Minibinder variants against a nucleotidyltransferase domain protein

The target is a nucleotidyltransferase domain protein from Planctomycetota.

Target sequence: MALLSSDDLDRVLSVVKVRLREALSPVAVYFFGSYVYGTPTNDSDLDLIVVVESSDLPPHERDARAYRALRGLGVPKDVMVYTRAEFEERAALPVSFERTVKTRGRLIYAA

Starting binder: SNEAMLRDTQRQLRAKRRELRDNPNMARDARWTLKRQIKYLKMLVKMYKLFVRDDRERRGGGGRPQ

Predicted complex (target, then binder):
């Protein structure tokens, strides 16, 4: 997989925002991982955390909706979809992955 | 330490990948749950790599007494 330039990354994230907004109506979308750290490699994924207000779906089906919305972007990606309650409960802990996403990730969309 | 957490997370990731590989006939719900756990662990490895890098920058890449 080819490494994305800064301009190409911005273009892809603009599309990600529109598609996730239309498909999931999220309250927030976070972008995390090596592109945010400034150390991406040829194996780097877009790591995305999507927060929705609520959901009646099991977590893997929420994720599947996000993957379907992002089909055809031509970049490798990993996506996890949380409800607000799930995400905020974990982010309130003194140390957690979710707190790190909230404090060190790049917030690319907020409703 | 963040280095120990990184090694432990990588160990967990390898174990989960083995579980997925070794159980091709697992129930579909269990398979999806396991795949999601693997995805979470991959993200966690990336996070601990960041923390290890931050520790090294803060400490100049080695343990020197003050």
């Amino acid at each position: 997989m080819a490494l994305l330039s800064s301009d190409d990354l911005d273009r892809v994230l603009s599309v990600v925002k529109v598609r996730l907004r239309e498909a999931l109506s999220p309250v927030a979308v976070y972008f995390f991982g090596s592109y945010v750290y400034g150390t991406p490699t040829n194996d780097s994924d877009l790591d995305l955390i999507v927060v929705v207000e609520s959901s009646d779906l099991p977590p893997h089906e929420r994720d599947a909706r996000a993957y379907r919305a992002l089909r055809g972007l031509g970049v490798p990606k990993d996506v996890m979809v949380y409800t607000r309650a799930e995400f905020e409960e974990r982010a309130a802990l003194p140390v957690s992955f979710e707190r790190t996403v909230k404090t060190r990730g790049r917030l690319i969309y907020a409703a | 330490s963040n280095e120990a957490m990184l090694r432990d997370t990588q160990r967990q990731l390898r174990a989960k990948r083995r579980e997925l590989r070794d159980n091709p006939n697992m129930a579909r719900d269990a398979r999806w749950t396991l795949k999601r756990q693997i995805k979470y662990l991959k993200m966690l490895v990336k996070m601990y790599k960041l923390f290890v890098r931050d520790d090294r920058e803060r400490r100049g890449g080695g343990g020197r007494p003050q």

All structures and effects on binding described here are computed predictions, not measurements.

The first variant makes two swaps in the binder's second helix, Arg36Leu and Tyr40Phe. Arg36 forms a salt bridge with target Asp63, hydrogen-bonds to the Val81 backbone and lies against Pro59 and Met80, while Tyr40 touches target Met80 and Phe97. The pair is predicted to impair binding severely, so the starting design remains the parent, the best so far and the base for the next swaps. No reliable pose emerges, possibly because leucine cannot replace arginine's polar bonds.

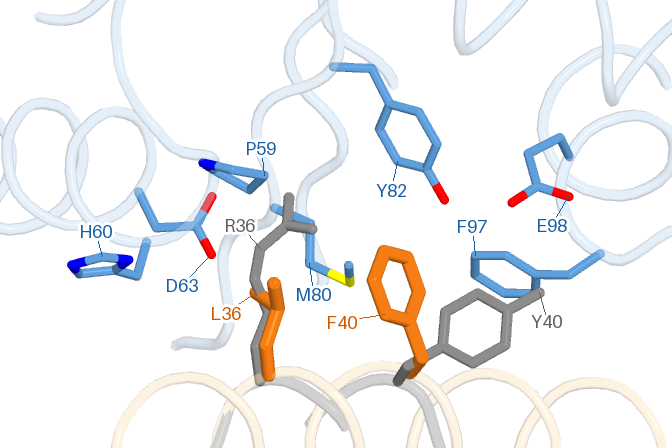
Arg36Leu and Tyr40Phe overlaid on the parent's pose, with old side chains gray, new ones orange, and target residues, including Asp63, Met80 and Phe97, blue. Dashes in these pictures mark polar contacts in a single prediction; the text counts only contacts that most of the models share.

Trp32Leu replaces a ring resting on target His60, and Thr33Ile a residue with no lasting contact. Together they are predicted to improve binding, and this variant becomes the parent. Both new side chains touch target His60, as does binder Arg36, and binder Arg28 gains a salt bridge to target Glu61. Two medium-sized hydrophobic groups may fit around the histidine better than one large ring.

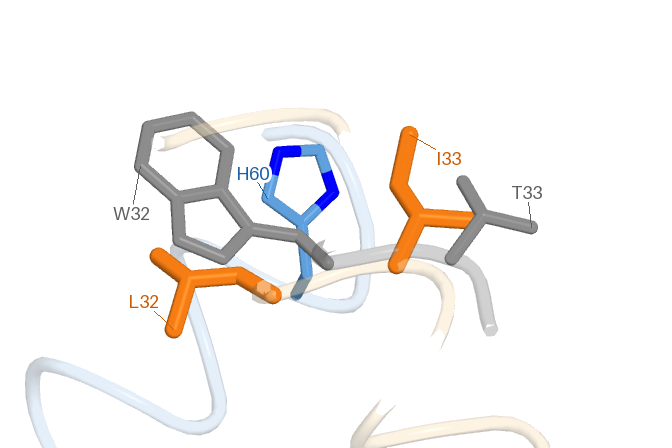
Trp32Leu and Thr33Ile beside target His60.

Arg28His alters that new partner of target Glu61, while Met47Phe changes a residue lying on target Phe97 and Thr100. Binding is predicted to be greatly impaired. His28 has no stable partner, Phe47 keeps methionine's neighbors, and binder Lys42 loses its bridges to target Asp45 and Asp78. Lost charge pairing, the rigid ring or both could be responsible.

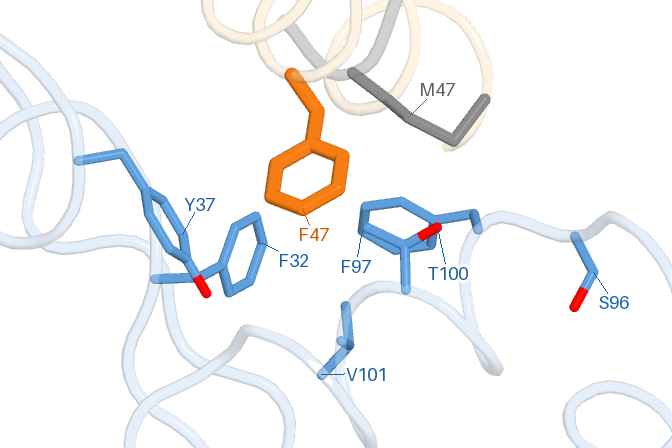
Met47Phe with target Phe32, Phe97 and Thr100.

Ile33Val trims a side chain touching target His60, and Asp54Glu lengthens one paired with target Arg104. Predicted binding is essentially unchanged, and the parent stays. Both contacts survive these conservative swaps, which may explain the tolerance, although binder Lys42 and Leu50 part from target Asp45 and Arg104, respectively.

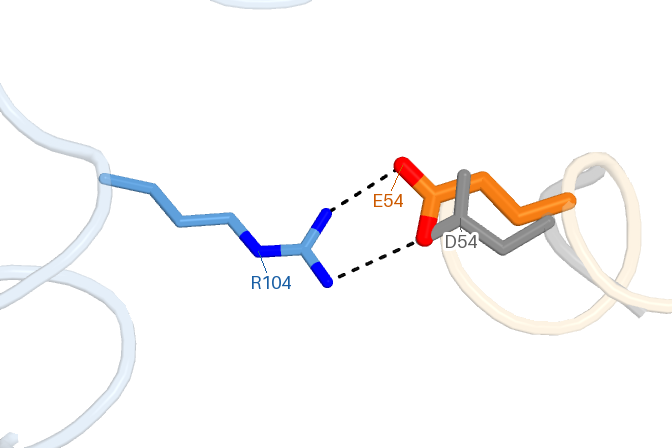
Asp54Glu beside target Arg104.

The next variant combines Leu32Val, at target His60, with Lys46Ala, at a salt bridge to target Asp47. It is predicted to impair binding. Val32 still reaches the histidine, but Ala46 holds nothing steadily, and binder Ile33 and Arg28 lose their contacts. Weaker charge pairing and looser packing are both plausible causes.

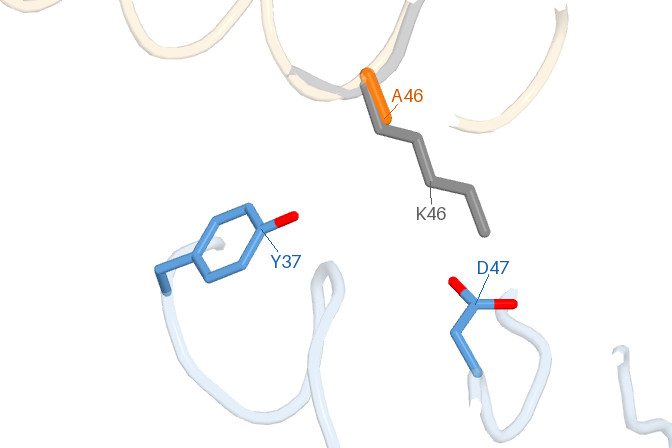
Lys46Ala with target Tyr37 and Asp47.

Ile33Met changes a neighbor of target His60, and Met47Leu a neighbor of target Phe97 and Thr100. The prediction is that binding is impaired. Met33 adds a contact with target Pro59 and Leu47 one with target Phe32, yet binder Arg28 and Lys42 lose their salt bridges. The extra nonpolar contact may not make up for those losses.

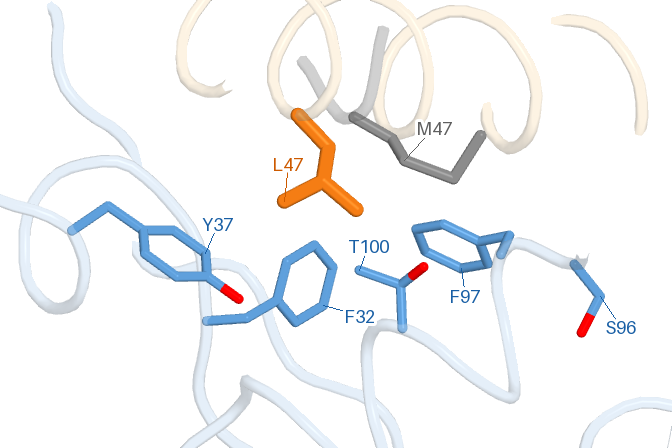
Met47Leu among target Phe32, Phe97 and Thr100.

Tyr40Val comes with Met47Trp. In the parent, Tyr40 touches target Met80 and Phe97 and hydrogen-bonds to Glu98, while Met47 meets target Phe97 and Thr100. These swaps are predicted to impair binding sharply. Val40 loses the hydrogen bond, and Trp47 additionally reaches target Phe32, Asp47 and Val101. The binder shifts, and its Arg28 and Ile33 lose their partners, suggesting that tryptophan fits only at a cost elsewhere.

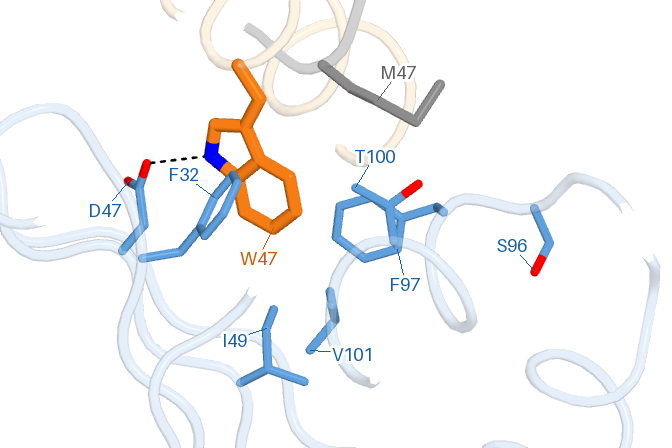
Met47Trp with target Phe32, Asp47, Phe97, Thr100 and Val101.

Asp29Ala removes a negative charge near the likewise negative target Glu61, and Leu32Arg replaces a residue against target His60. This combination is predicted to impair binding. Arg32 still meets the histidine and Ala29 makes no steady contact, while binder Arg28 and Ile33 disengage. Any relief from repulsion seems to be outweighed by disturbance of this patch.

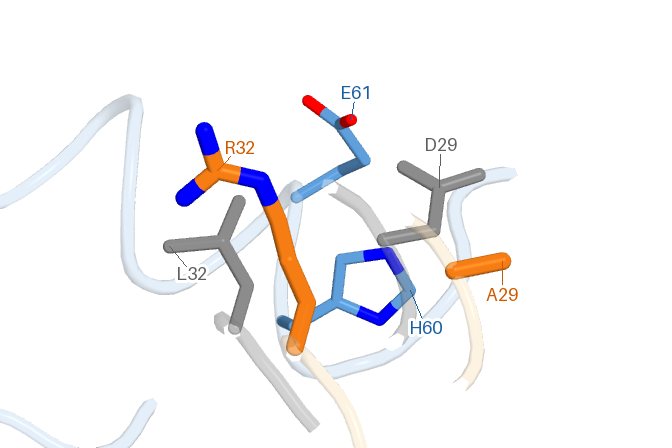
Leu32Arg and Asp29Ala near target His60 and Glu61.

Arg36Val and Lys46Leu put hydrophobic side chains in place of the salt-bridge partners of target Asp63 and Asp47. A severe impairment of binding is predicted. The binder cannot be placed with confidence, so its contacts are unknown, but leaving both acids without partners is a likely cause.

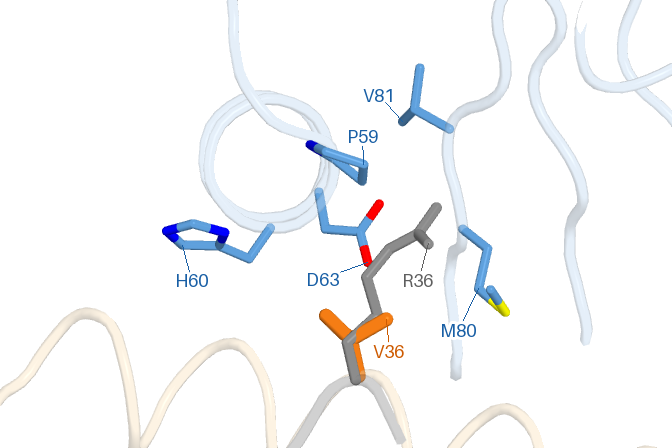
Arg36Val overlaid on the parent's pose, near target Asp63, Met80 and Val81.

Lys39Arg is paired with Met47Ala. Lys39 bridges to target Asp63, hydrogen-bonds to Tyr67 and the Val79 backbone, and lies along Asp78 to Met80. Met47 sits on target Phe97 and Thr100. The variant is predicted to improve binding, and both swaps carry forward. Arg39 keeps the salt bridge and backbone bond, while Ala47 only grazes target Thr100. A small residue at 47 may let the helix settle more easily, but the contacts do not explain the gain.

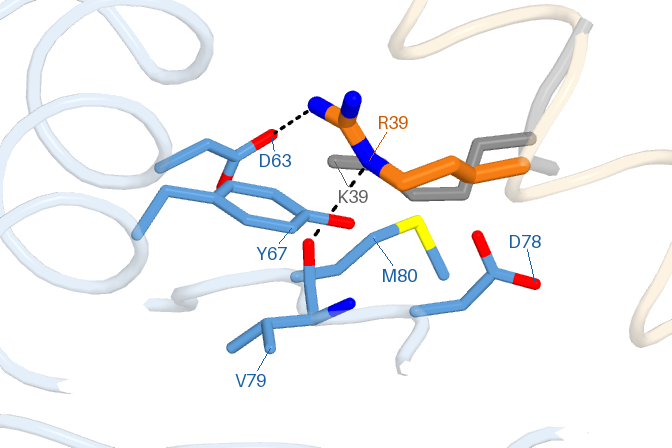
Lys39Arg with target Asp63, Tyr67, Asp78 and Val79.

On this new parent, Arg36Lys changes the residue bonded to target Asp63 and the Val81 backbone, and Asp54Ser removes the acid facing target Arg104. They are predicted to impair binding heavily. No dependable pose results. Positive charge alone may be insufficient at 36, since lysine lacks arginine's broad hydrogen-bonding group, though the missing acid could also matter.

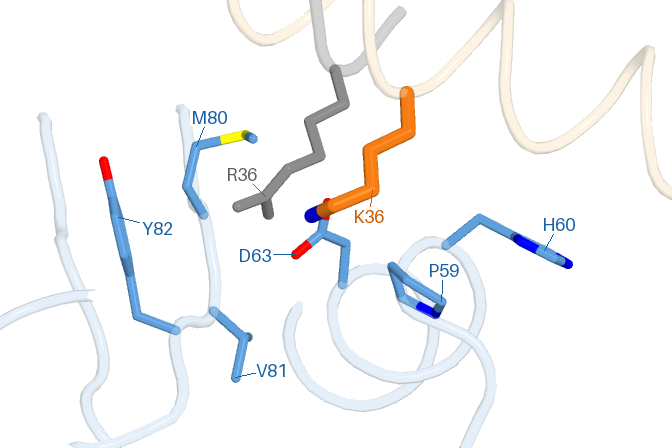
Arg36Lys near target Asp63, Met80 and Val81.

Arg28Val and Lys46Ile replace the positive residues paired with target Glu61 and Asp47. Predicted binding is strongly impaired. Val28 finds no regular partner, and Ile46 lies against target Phe32 and Gly33 instead of the acid. That packing is probably a poor substitute for the salt bridges.

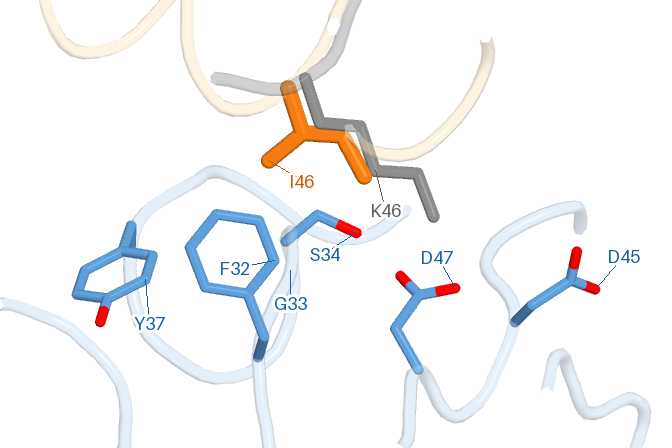
Lys46Ile with target Phe32, Gly33 and Asp47.

Arg39Val is tried with Asp54Glu. Arg39 bonds to target Asp63 and the Val79 backbone and touches Tyr67 and Asp78, while Asp54 pairs with target Arg104. The swaps are predicted to improve binding, giving a new parent. Val39 gives up the polar bonds and rests on target Asp78 and Met80, and Glu54 keeps its bridge. With binder Arg36 already serving target Asp63, compact packing may suffice at 39, although neither swap is tested alone.

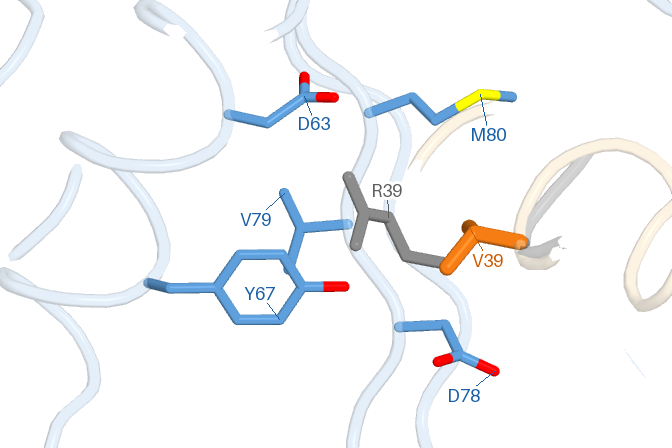
Arg39Val with target Asp63, Asp78 and Met80.

Arg36Ser shortens the side chain that meets target Pro59, Asp63, Met80 and Val81, and Phe51Arg replaces a ring on target Thr100. This variant is predicted to impair binding greatly. Ser36 touches target His60 and hydrogen-bonds to Asp63, while Arg51 bonds to target Thr100 and the Ser96 backbone. These bonds apparently cannot replace the lost salt bridge, backbone bond and packing.

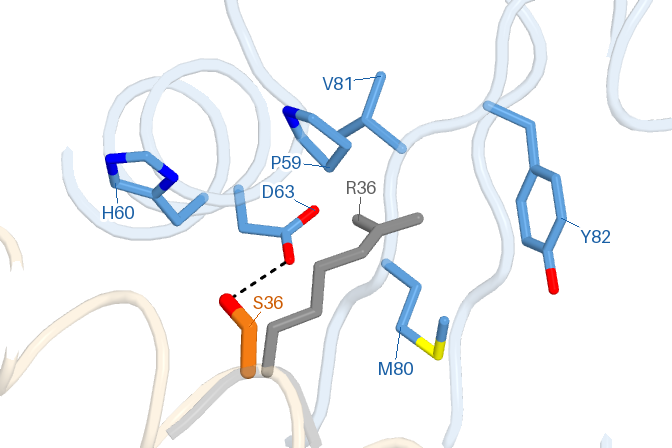
Arg36Ser near target His60, Asp63 and Val81.

Lys42Tyr alters the residue bridging target Asp45 and Asp78, and Arg53Ser the one bonded to the backbone of target Tyr37. Together they are predicted to impair binding. Tyr42 merely brushes the two acids and Ser53 makes no lasting contact, so the loss of polar links is the likely explanation.

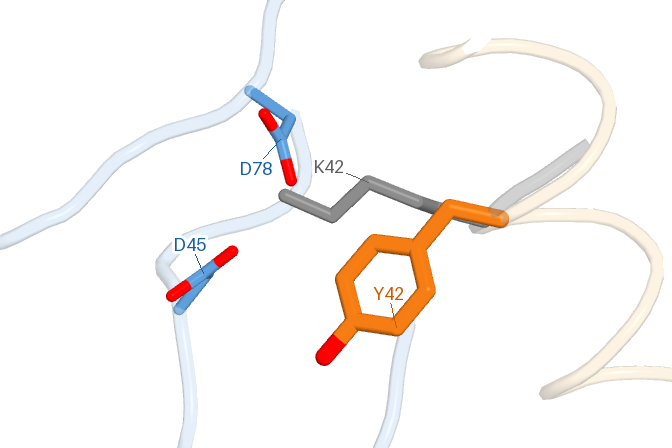
Lys42Tyr with target Asp45 and Asp78.

Ile33Val, at target His60, is combined with Tyr40Phe, at target Met80 and Phe97. The pair is predicted to leave binding about the same, and the parent is kept. Both side chains retain their neighbors, suggesting that the tyrosine hydroxyl is dispensable and that Arg36Leu was the damaging swap in the first variant.

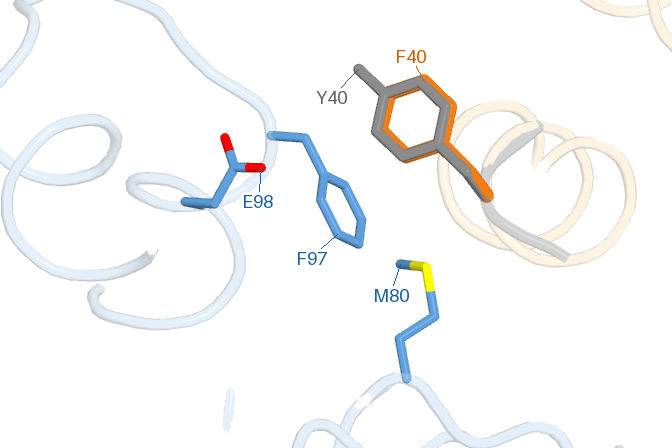
Tyr40Phe with target Met80, Phe97 and Glu98.

The best design carries Trp32Leu, Thr33Ile, Lys39Val, Met47Ala and Asp54Glu. It is predicted to improve binding greatly over the start, and its interface is modelled with confidence.

Final binder: SNEAMLRDTQRQLRAKRRELRDNPNMARDARLILKRQIVYLKMLVKAYKLFVREDRERRGGGGRPQ

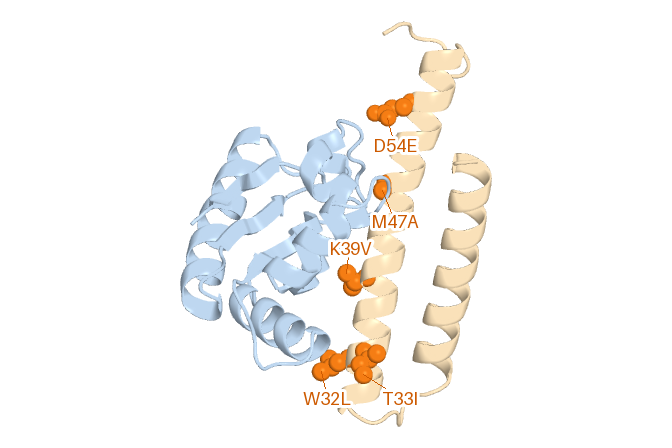
The final complex, with the target pale blue, the binder pale orange and side chains that differ from the start as orange spheres.

Against this target, the predictions favor a helix that pairs positive side chains with the target's acids. Binder Arg36, at target Asp63 and the Val81 backbone, has the strongest support, since every variant replacing it fares far worse, even with lysine. The favored designs also keep Arg28 at target Glu61, Lys42 at target Asp45 and Asp78, Lys46 at target Asp47 and Arg53 at the target's Tyr37 backbone. Either acid at binder position 54 can pair with target Arg104.

For packing, the predictions favor Leu32 and isoleucine or valine at 33 around target His60, valine at 39 against target Asp78 and Met80, and an aromatic ring at 40 over target Met80 and Phe97. Binder Met43, Leu44 and Leu50, which are never varied, join Phe51 in completing the nonpolar face. Although paired swaps leave individual contributions uncertain, the predictions argue against trading the salt bridges at 28, 36, 42 and 46 for hydrophobic contact, and against bulky rings at 47, where alanine is enough.